# Fitting a nanobody to a Cys-tRNA deacylase

The surface in question combines a strand, its flanking loops and nearby helices, with a mixture of charged, polar and greasy side chains. It belongs to Cys-tRNA(Pro)/Cys-tRNA(Cys) deacylase from Pseudomonadota, an enzyme that removes cysteine from tRNA.

Target sequence: MTPATKALERAGKAYRTIEVDDYQGAARQARLAEQLGVTMDAVFKTLVARLDDVDLAIAVVPIGRDLNLKALAALAGRKKAAMAQADEAQAATGYVLGGISPLGHRRRLPVFADESLRDHAQVFVSAGRRGLELALTPDDLVACSQARLGSLAR

Starting nanobody: QVQLQESGGGLVQAGGSLRLSCAKSGRGYIVFAMGWFRQAPGKEREFVAAIFAADGSTNYADSVKGRFTILRDKGMNTAYLQMNSLEPEDTAVYYCAAIMSTVGSKTARLFWGQGTQVTVSS

Backbone model:
Amino acid sequence: MTPATKALERAGKAYRTIEVDDYQGAARQARLAEQLGVTMDAVFKTLVARLDDVDLAIAVVPIGRDLNLKALAALAGRKKAAMAQADEAQAATGYVLGGISPLGHRRRLPVFADESLRDHAQVFVSAGRRGLELALTPDDLVACSQARLGSLAR
Amino acid sequence: QVQLQESGGGLVQAGGSLRLSCAKSGRGYIVFAMGWFRQAPGKEREFVAAIFAADGSTNYADSVKGRFTILRDKGMNTAYLQMNSLEPEDTAVYYCAAIMSTVGSKTARLFWGQGTQVTVSS
Repeated sequence: MTPATKALERAGKAYRTIEVDDYQGAARQARLAEQLGVTMDAVFKTLVARLDDVDLAIAVVPIGRDLNLKALAALAGRKKAAMAQADEAQAATGYVLGGISPLGHRRRLPVFADESLRDHAQVFVSAGRRGLELALTPDDLVACSQARLGSLAR
Repeated sequence: QVQLQESGGGLVQAGGSLRLSCAKSGRGYIVFAMGWFRQAPGKEREFVAAIFAADGSTNYADSVKGRFTILRDKGMNTAYLQMNSLEPEDTAVYYCAAIMSTVGSKTARLFWGQGTQVTVSS
């Protein structure tokens, strides 16, 4: 059980966790998708950004693409966004980098997700620790995270 | 106890076809997805195709789209890989894989078969 799986249980949403090997090499993203039996487009990473140097926000984008910080700021109605520092990301979410889930954060954080999330019957995100992935529908992910969707990947 | 067993590999000329089968044996497991990976000599294992139990949706590697088709039986006890228009670069050991859990568990993991050799000659 992780904070993310507990959040899904409380919401009565169906999900599956999948144990995977935690690769650290250059092919890490491809090896993750390989173990899940999907293309990298169906696997999403969870990033923490700071908006206008003040507020933290969660961004969910495909693992093989980069976060478009200008697009994030615009979707959030803010002037600018930058990647959060490791300590503040971990303190705010309650997770360790490399295992941040879009669900079950220590603090309430706004969530923004790339609209390609809805292109898949199932999506894969971290369950909240390295080597553990969540599989669930994009509708349930959006419902539980309250994610706002937009074009966030480049 | 659960096992995955591939069959249908062999030698085929370029332009030819093969159908691989992967049979799951054993009970007490729920299959969520079955798929195929391949590993050519000197290369890393790569994804080929997968089919999901819940909705029958499929995913393919770009290198095989339009040439390979993944199929399943209704019970997800057998998956098939129909390989058409084979090229020498398709030569590899093909591994069946399945994402499965024991009944009642919400945690699944990836299980692997033993592999079957496919050789495409020019």

Every structure and every change in binding described here comes from computation, not measurement. Residues are numbered sequentially along each chain, without an antibody numbering scheme. Each variant is compared with the reference, the best design so far. At first that is the starting nanobody, which has no reliable pose on the target.

## 1. What does Ala50→Tyr do in CDR2?

Prediction: The replacement improves binding, and the variant becomes the reference. With alanine there is no dependable pose to inspect. Tyr50 hydrogen-bonds to the backbone of target Gln35 and rests against target Gly37. Glycine leaves the main chain exposed, which probably suits a flat ring with a polar tip.

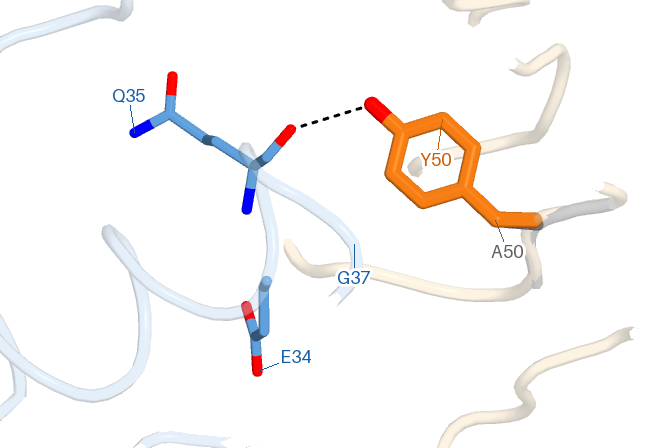
Ala50→Tyr near target Glu34, Gln35 and Gly37, with the old binder laid onto the new pose, the old side chain gray, the new one orange and target residues blue. Dashes in these pictures mark polar contacts in a single prediction; some don't hold up in repeat predictions, and the text doesn't count them.

## 2. How does Thr107→His fare in CDR3?

Prediction: Affinity is much higher, and His107 joins the reference. Threonine hydrogen-bonds to target Thr17 but only leans on Glu19, whereas histidine hydrogen-bonds to both. Binder Tyr50, Arg109 and Leu110 also gain packing against target Gln35, Glu19 and Val20, respectively. The polar ring may help seat the whole loop.

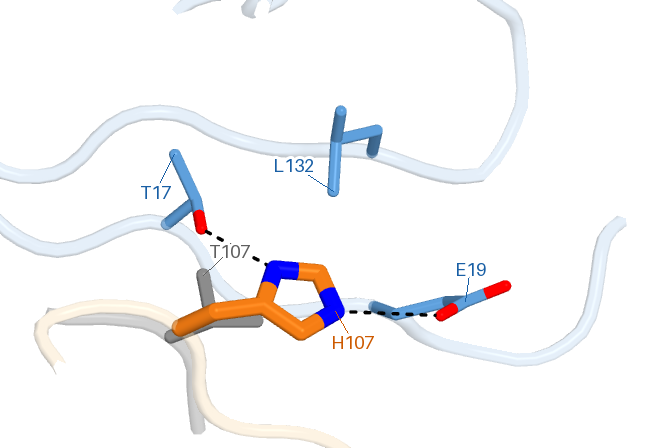
Thr107→His with target Thr17, Glu19 and Leu132.

## 3. What follows from Tyr50→Ser?

Prediction: Binding is severely impaired, so Tyr50 stays. Its backbone hydrogen bond and its packing on target Gln35 and Gly37 give way to an uncertain pose. Serine has a hydroxyl too, but presumably lacks the reach and surface of the ring.

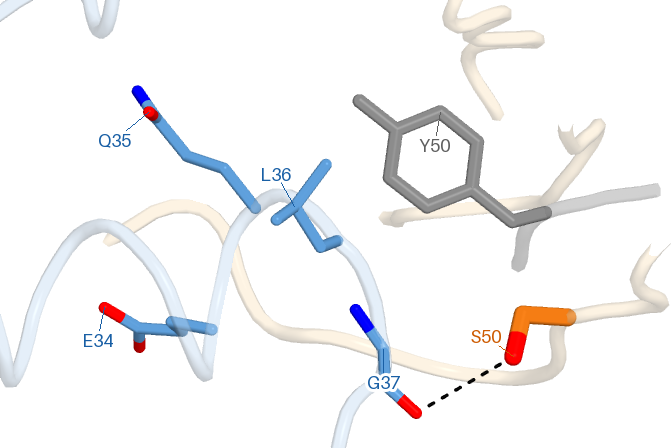
Tyr50→Ser beside target Glu34, Gln35, Leu36 and Gly37.

## 4. What is the effect of Lys106→Tyr in CDR3?

Prediction: The effect is strongly negative. Lys106 forms a salt bridge with target Glu9, lies against Tyr15 and pairs backbone to backbone with Thr17. With tyrosine, the nanobody has no trustworthy placement. Losing the positive charge is a likely cause, though the bulkier shape may contribute.

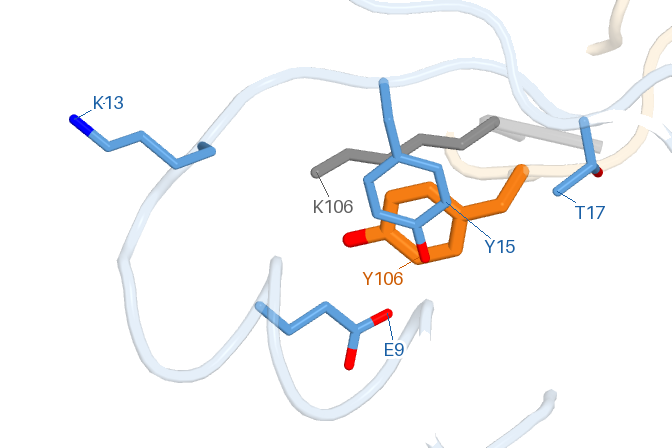
Lys106→Tyr with target Glu9, Lys13, Tyr15 and Thr17.

## 5. How does Ile99→Val compare in CDR3?

Prediction: This variant ranks far lower. Ile99 nestles against target Leu36, while valine only grazes Ile18 and Gln35. Binder Tyr50 picks up Leu36, but Leu110 loses target Val20 and Trp112 loses its hydrogen bond to target Asp21. Removing a single carbon seems enough to shift the interface.

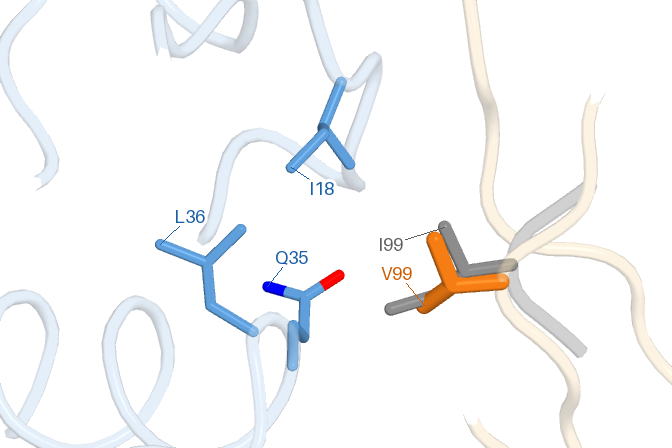
Ile99→Val among target Ile18, Gln35 and Leu36.

## 6. What happens with Tyr50→Phe?

Prediction: The replacement is very harmful. Phenylalanine sits against target Leu36 and Gly37 but cannot make tyrosine's hydrogen bond to the Gln35 backbone. The contacts of binder Leu110 with target Val20 and binder Trp112 with target Asp21 disappear too. The hydroxyl is the only chemical difference, so it likely helps hold the pose.

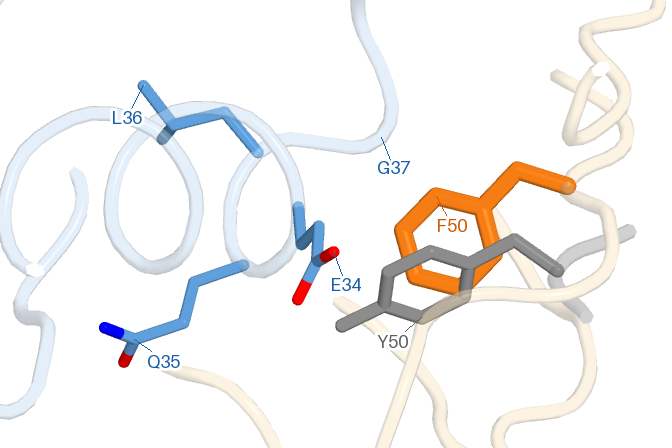
Tyr50→Phe alongside target Glu34, Gln35, Leu36 and Gly37.

## 7. Where does Tyr50→His rank?

Prediction: It ranks far below the reference. Histidine still touches target Gly37, but hydrogen-bonds to the backbone of Glu34 and Gly37 instead of Gln35. Binder Phe52 loses target Gly37, and binder Leu110 loses target Val20. The shorter ring apparently finds its partners at the expense of packing elsewhere.

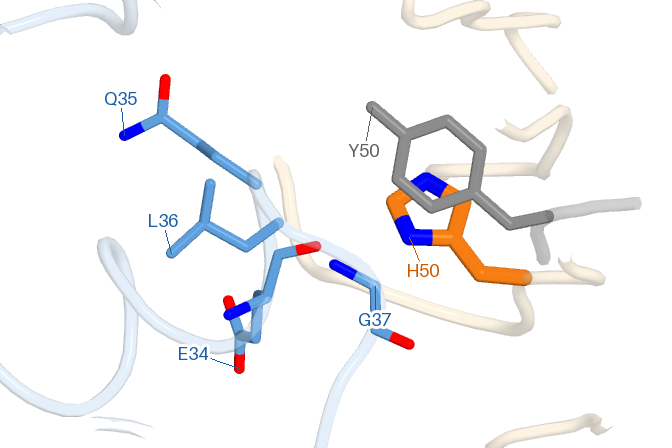
Tyr50→His near target Glu34, Gln35, Leu36 and Gly37.

## 8. What does His107→Phe do?

Prediction: Affinity is much lower, and His107 remains. Phenylalanine cannot reproduce the side-chain hydrogen bonds to target Thr17 and Glu19, and no convincing pose emerges. Since threonine and histidine both bond to Thr17, this position appears to need polarity more than an aromatic ring.

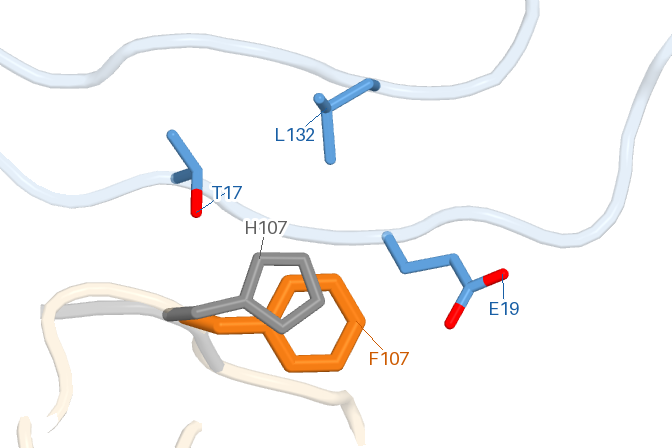
His107→Phe beside target Thr17, Glu19 and Leu132.

## 9. How does Ala33→Gln fare in CDR1?

Prediction: The effect is positive, and Gln33 is carried forward in the new reference. Alanine makes no lasting contact, whereas glutamine reaches the backbone of target Leu36 with a hydrogen bond. Binder Ile99 meanwhile trades target Leu36 for Ile18. The long amide side chain plausibly adds an anchor where the helix ends and backbone groups are available.

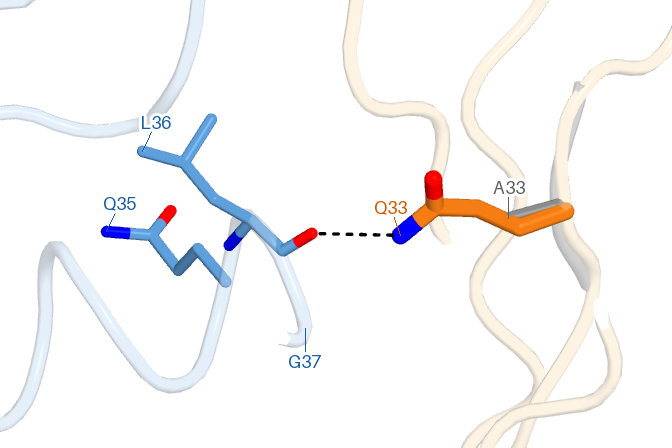
Ala33→Gln with target Gln35, Leu36 and Gly37.

## 10. What comes of Leu110→Ile in CDR3?

Prediction: Binding is greatly impaired. Leu110 pairs its backbone with target Glu19 and fits against Val20 and Gln35. Isoleucine merely brushes Glu19 and Gln35, and binder Trp112 loses its bond to target Asp21. The two side chains are isomers, so isoleucine's branch next to the backbone is the likely obstacle.

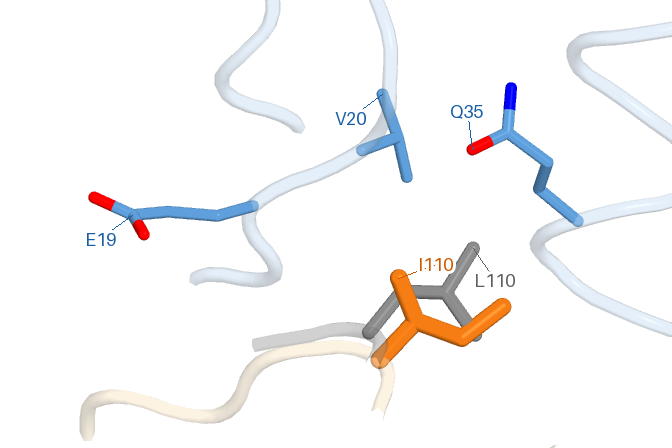
Leu110→Ile among target Glu19, Val20 and Gln35.

## 11. How does Tyr50→Lys compare?

Prediction: The variant ranks much lower. Lysine keeps the hydrogen bond to the target Gln35 backbone and the contact with Gly37, and adds a bond to the Glu34 backbone. Binder Ile99 regains target Leu36, but position 50 no longer packs against Gln35. Hydrogen bonding alone seems insufficient, perhaps because a flexible, charged chain cannot stand in for a rigid ring.

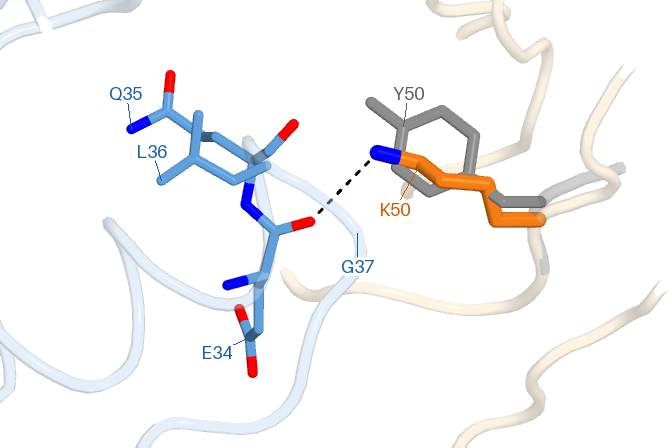
Tyr50→Lys beside target Glu34, Gln35, Leu36 and Gly37.

## 12. What is the effect of Ala108→Ile in CDR3?

Prediction: The replacement is harmful. Both residues lie against target Arg16 and pair their backbones with Thr17 and Glu19. Isoleucine also reaches target Ile18, and binder Ile99 gains Leu36. These added contacts do not explain the decline, though crowding is possible.

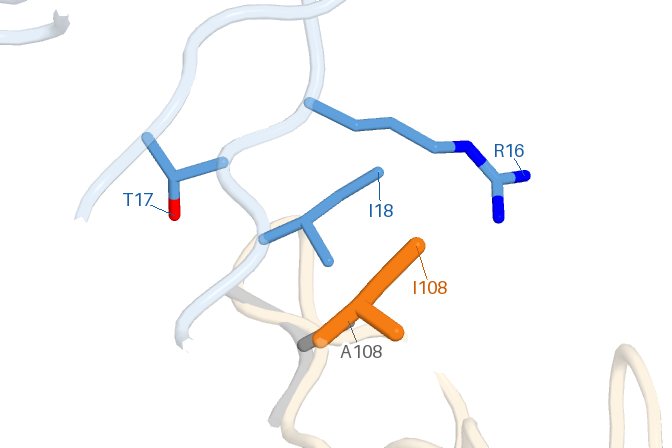
Ala108→Ile along target Arg16, Thr17 and Ile18.

## 13. What happens with Ile99→Asp?

Prediction: The effect is large and negative. Ile99 lies against target Ile18, and with aspartate the complex has no settled arrangement. Burying a carboxylate beside greasy side chains is probably costly. Together with valine, this suggests a need for both hydrophobicity and size.

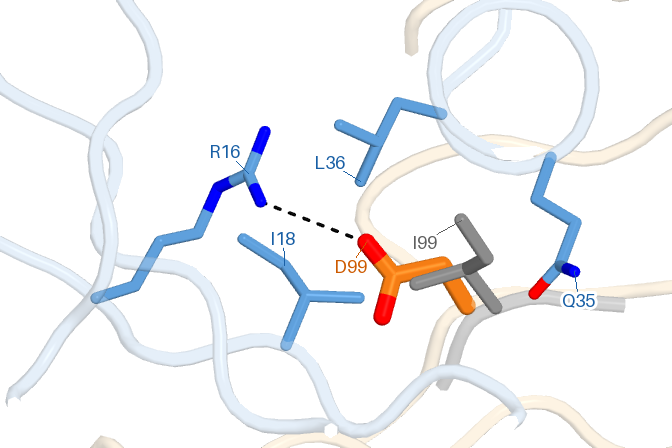
Ile99→Asp with target Arg16, Ile18, Gln35 and Leu36.

## 14. Where does Tyr50→Asn rank?

Prediction: It ranks lower, and Tyr50 stays. Asparagine gives up the hydrogen bond and packing at target Gln35 and only skims Gly37, while binder Ile99 regains target Leu36. It is probably too short to do tyrosine's job. The contacts do not show why its penalty is milder than lysine's.

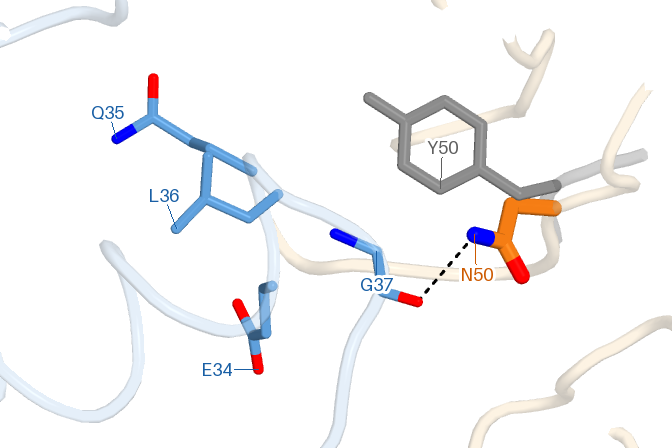
Tyr50→Asn near target Glu34, Gln35, Leu36 and Gly37.

## 15. What does Phe32→His do in CDR1?

Prediction: The replacement is harmless but brings no clear gain, so the reference keeps Phe32. Either ring rests against target Arg16, which suggests that this contact tolerates extra polarity.

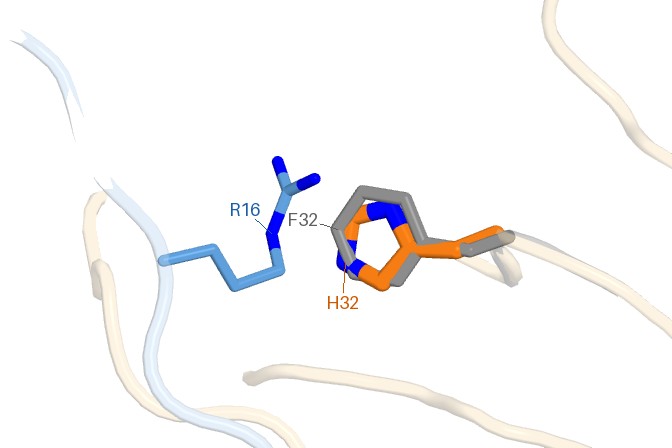
Phe32→His beside target Arg16.

## 16. What follows from Ala108→Gly?

Prediction: Affinity is lower. Glycine preserves the backbone pairing with target Thr17 and Glu19 but loses alanine's contact with Arg16, and it may also loosen the loop. Given the isoleucine result, alanine seems to offer a useful balance of small size and backbone restraint.

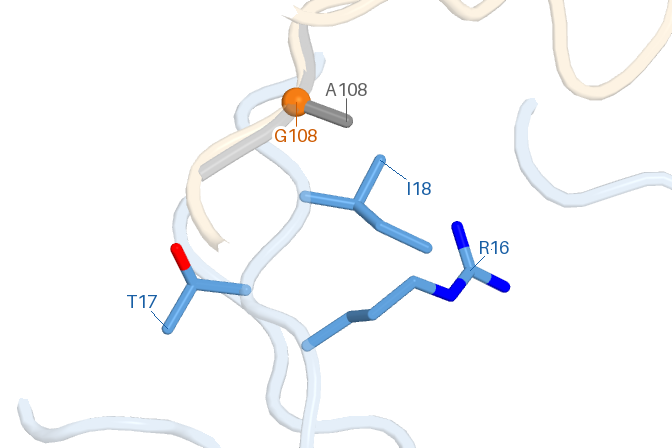
Ala108→Gly along target Arg16, Thr17 and Ile18.

## 17. How does Phe32→Thr fare?

Prediction: Binding is essentially unchanged, and Phe32 is retained. Threonine makes only glancing contact with target Arg16, and binder Ala108 loses its packing there too. Contact with Arg16 therefore seems to contribute little, which makes flexibility the likelier explanation for the glycine result at position 108.

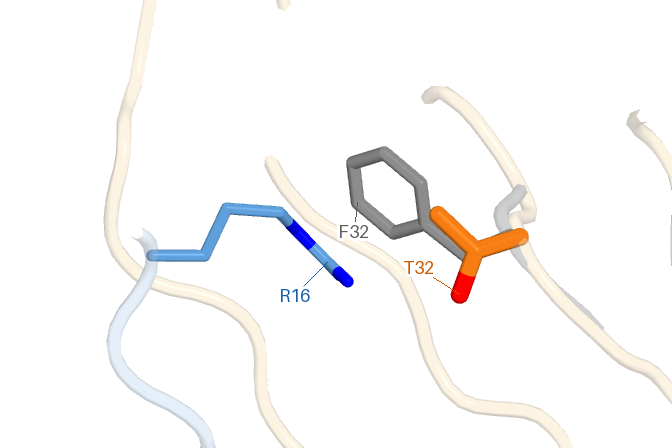
Phe32→Thr next to target Arg16.

## What this target wants from a binder

The best design is Ala33→Gln + Ala50→Tyr + Thr107→His. It is predicted to bind far better than the starting nanobody, with a confidently modelled interface.

Final nanobody: QVQLQESGGGLVQAGGSLRLSCAKSGRGYIVFQMGWFRQAPGKEREFVAYIFAADGSTNYADSVKGRFTILRDKGMNTAYLQMNSLEPEDTAVYYCAAIMSTVGSKHARLFWGQGTQVTVSS

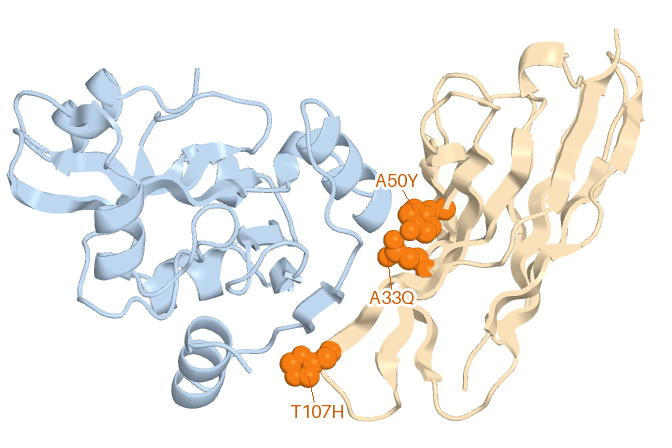
The whole final complex, with the target pale blue, the binder pale orange and side chains that differ from the start as orange spheres.

Along the target's strand, the predictions favor a CDR3 that pairs backbone to backbone with Thr17 and Glu19. They favor positively charged lysine at binder position 106 facing target Glu9, polar histidine at 107 and small alanine at 108. In the final model, His107 keeps its hydrogen bond to target Thr17, while binder Arg109 forms a salt bridge with target Glu19. Hydrophobic shape matters too: binder Ile99 fits against target Ile18, and binder Leu110 against target Val20 and Gln35.

At the end of the target's helix, the predictions favor side chains long enough to reach the backbone. Binder Gln33 bonds to target Leu36, and binder Tyr50 bonds to target Gln35 while its ring supplies packing that no tested alternative matches.

Other modelled contacts have not been probed by replacement. Binder Phe37 and Phe47 lie against target Glu34, and binder Phe52 against target Gly37. Binder Glu44 forms a salt bridge with target Arg31, and binder Trp112 hydrogen-bonds to target Asp21.

Binder position 32 appears permissive. Elsewhere on the binder, the predictions argue against replacing Tyr50, shortening or charging Ile99, putting tyrosine at 106 or phenylalanine at 107, using glycine or a bulky residue at 108, and moving the branch point of Leu110.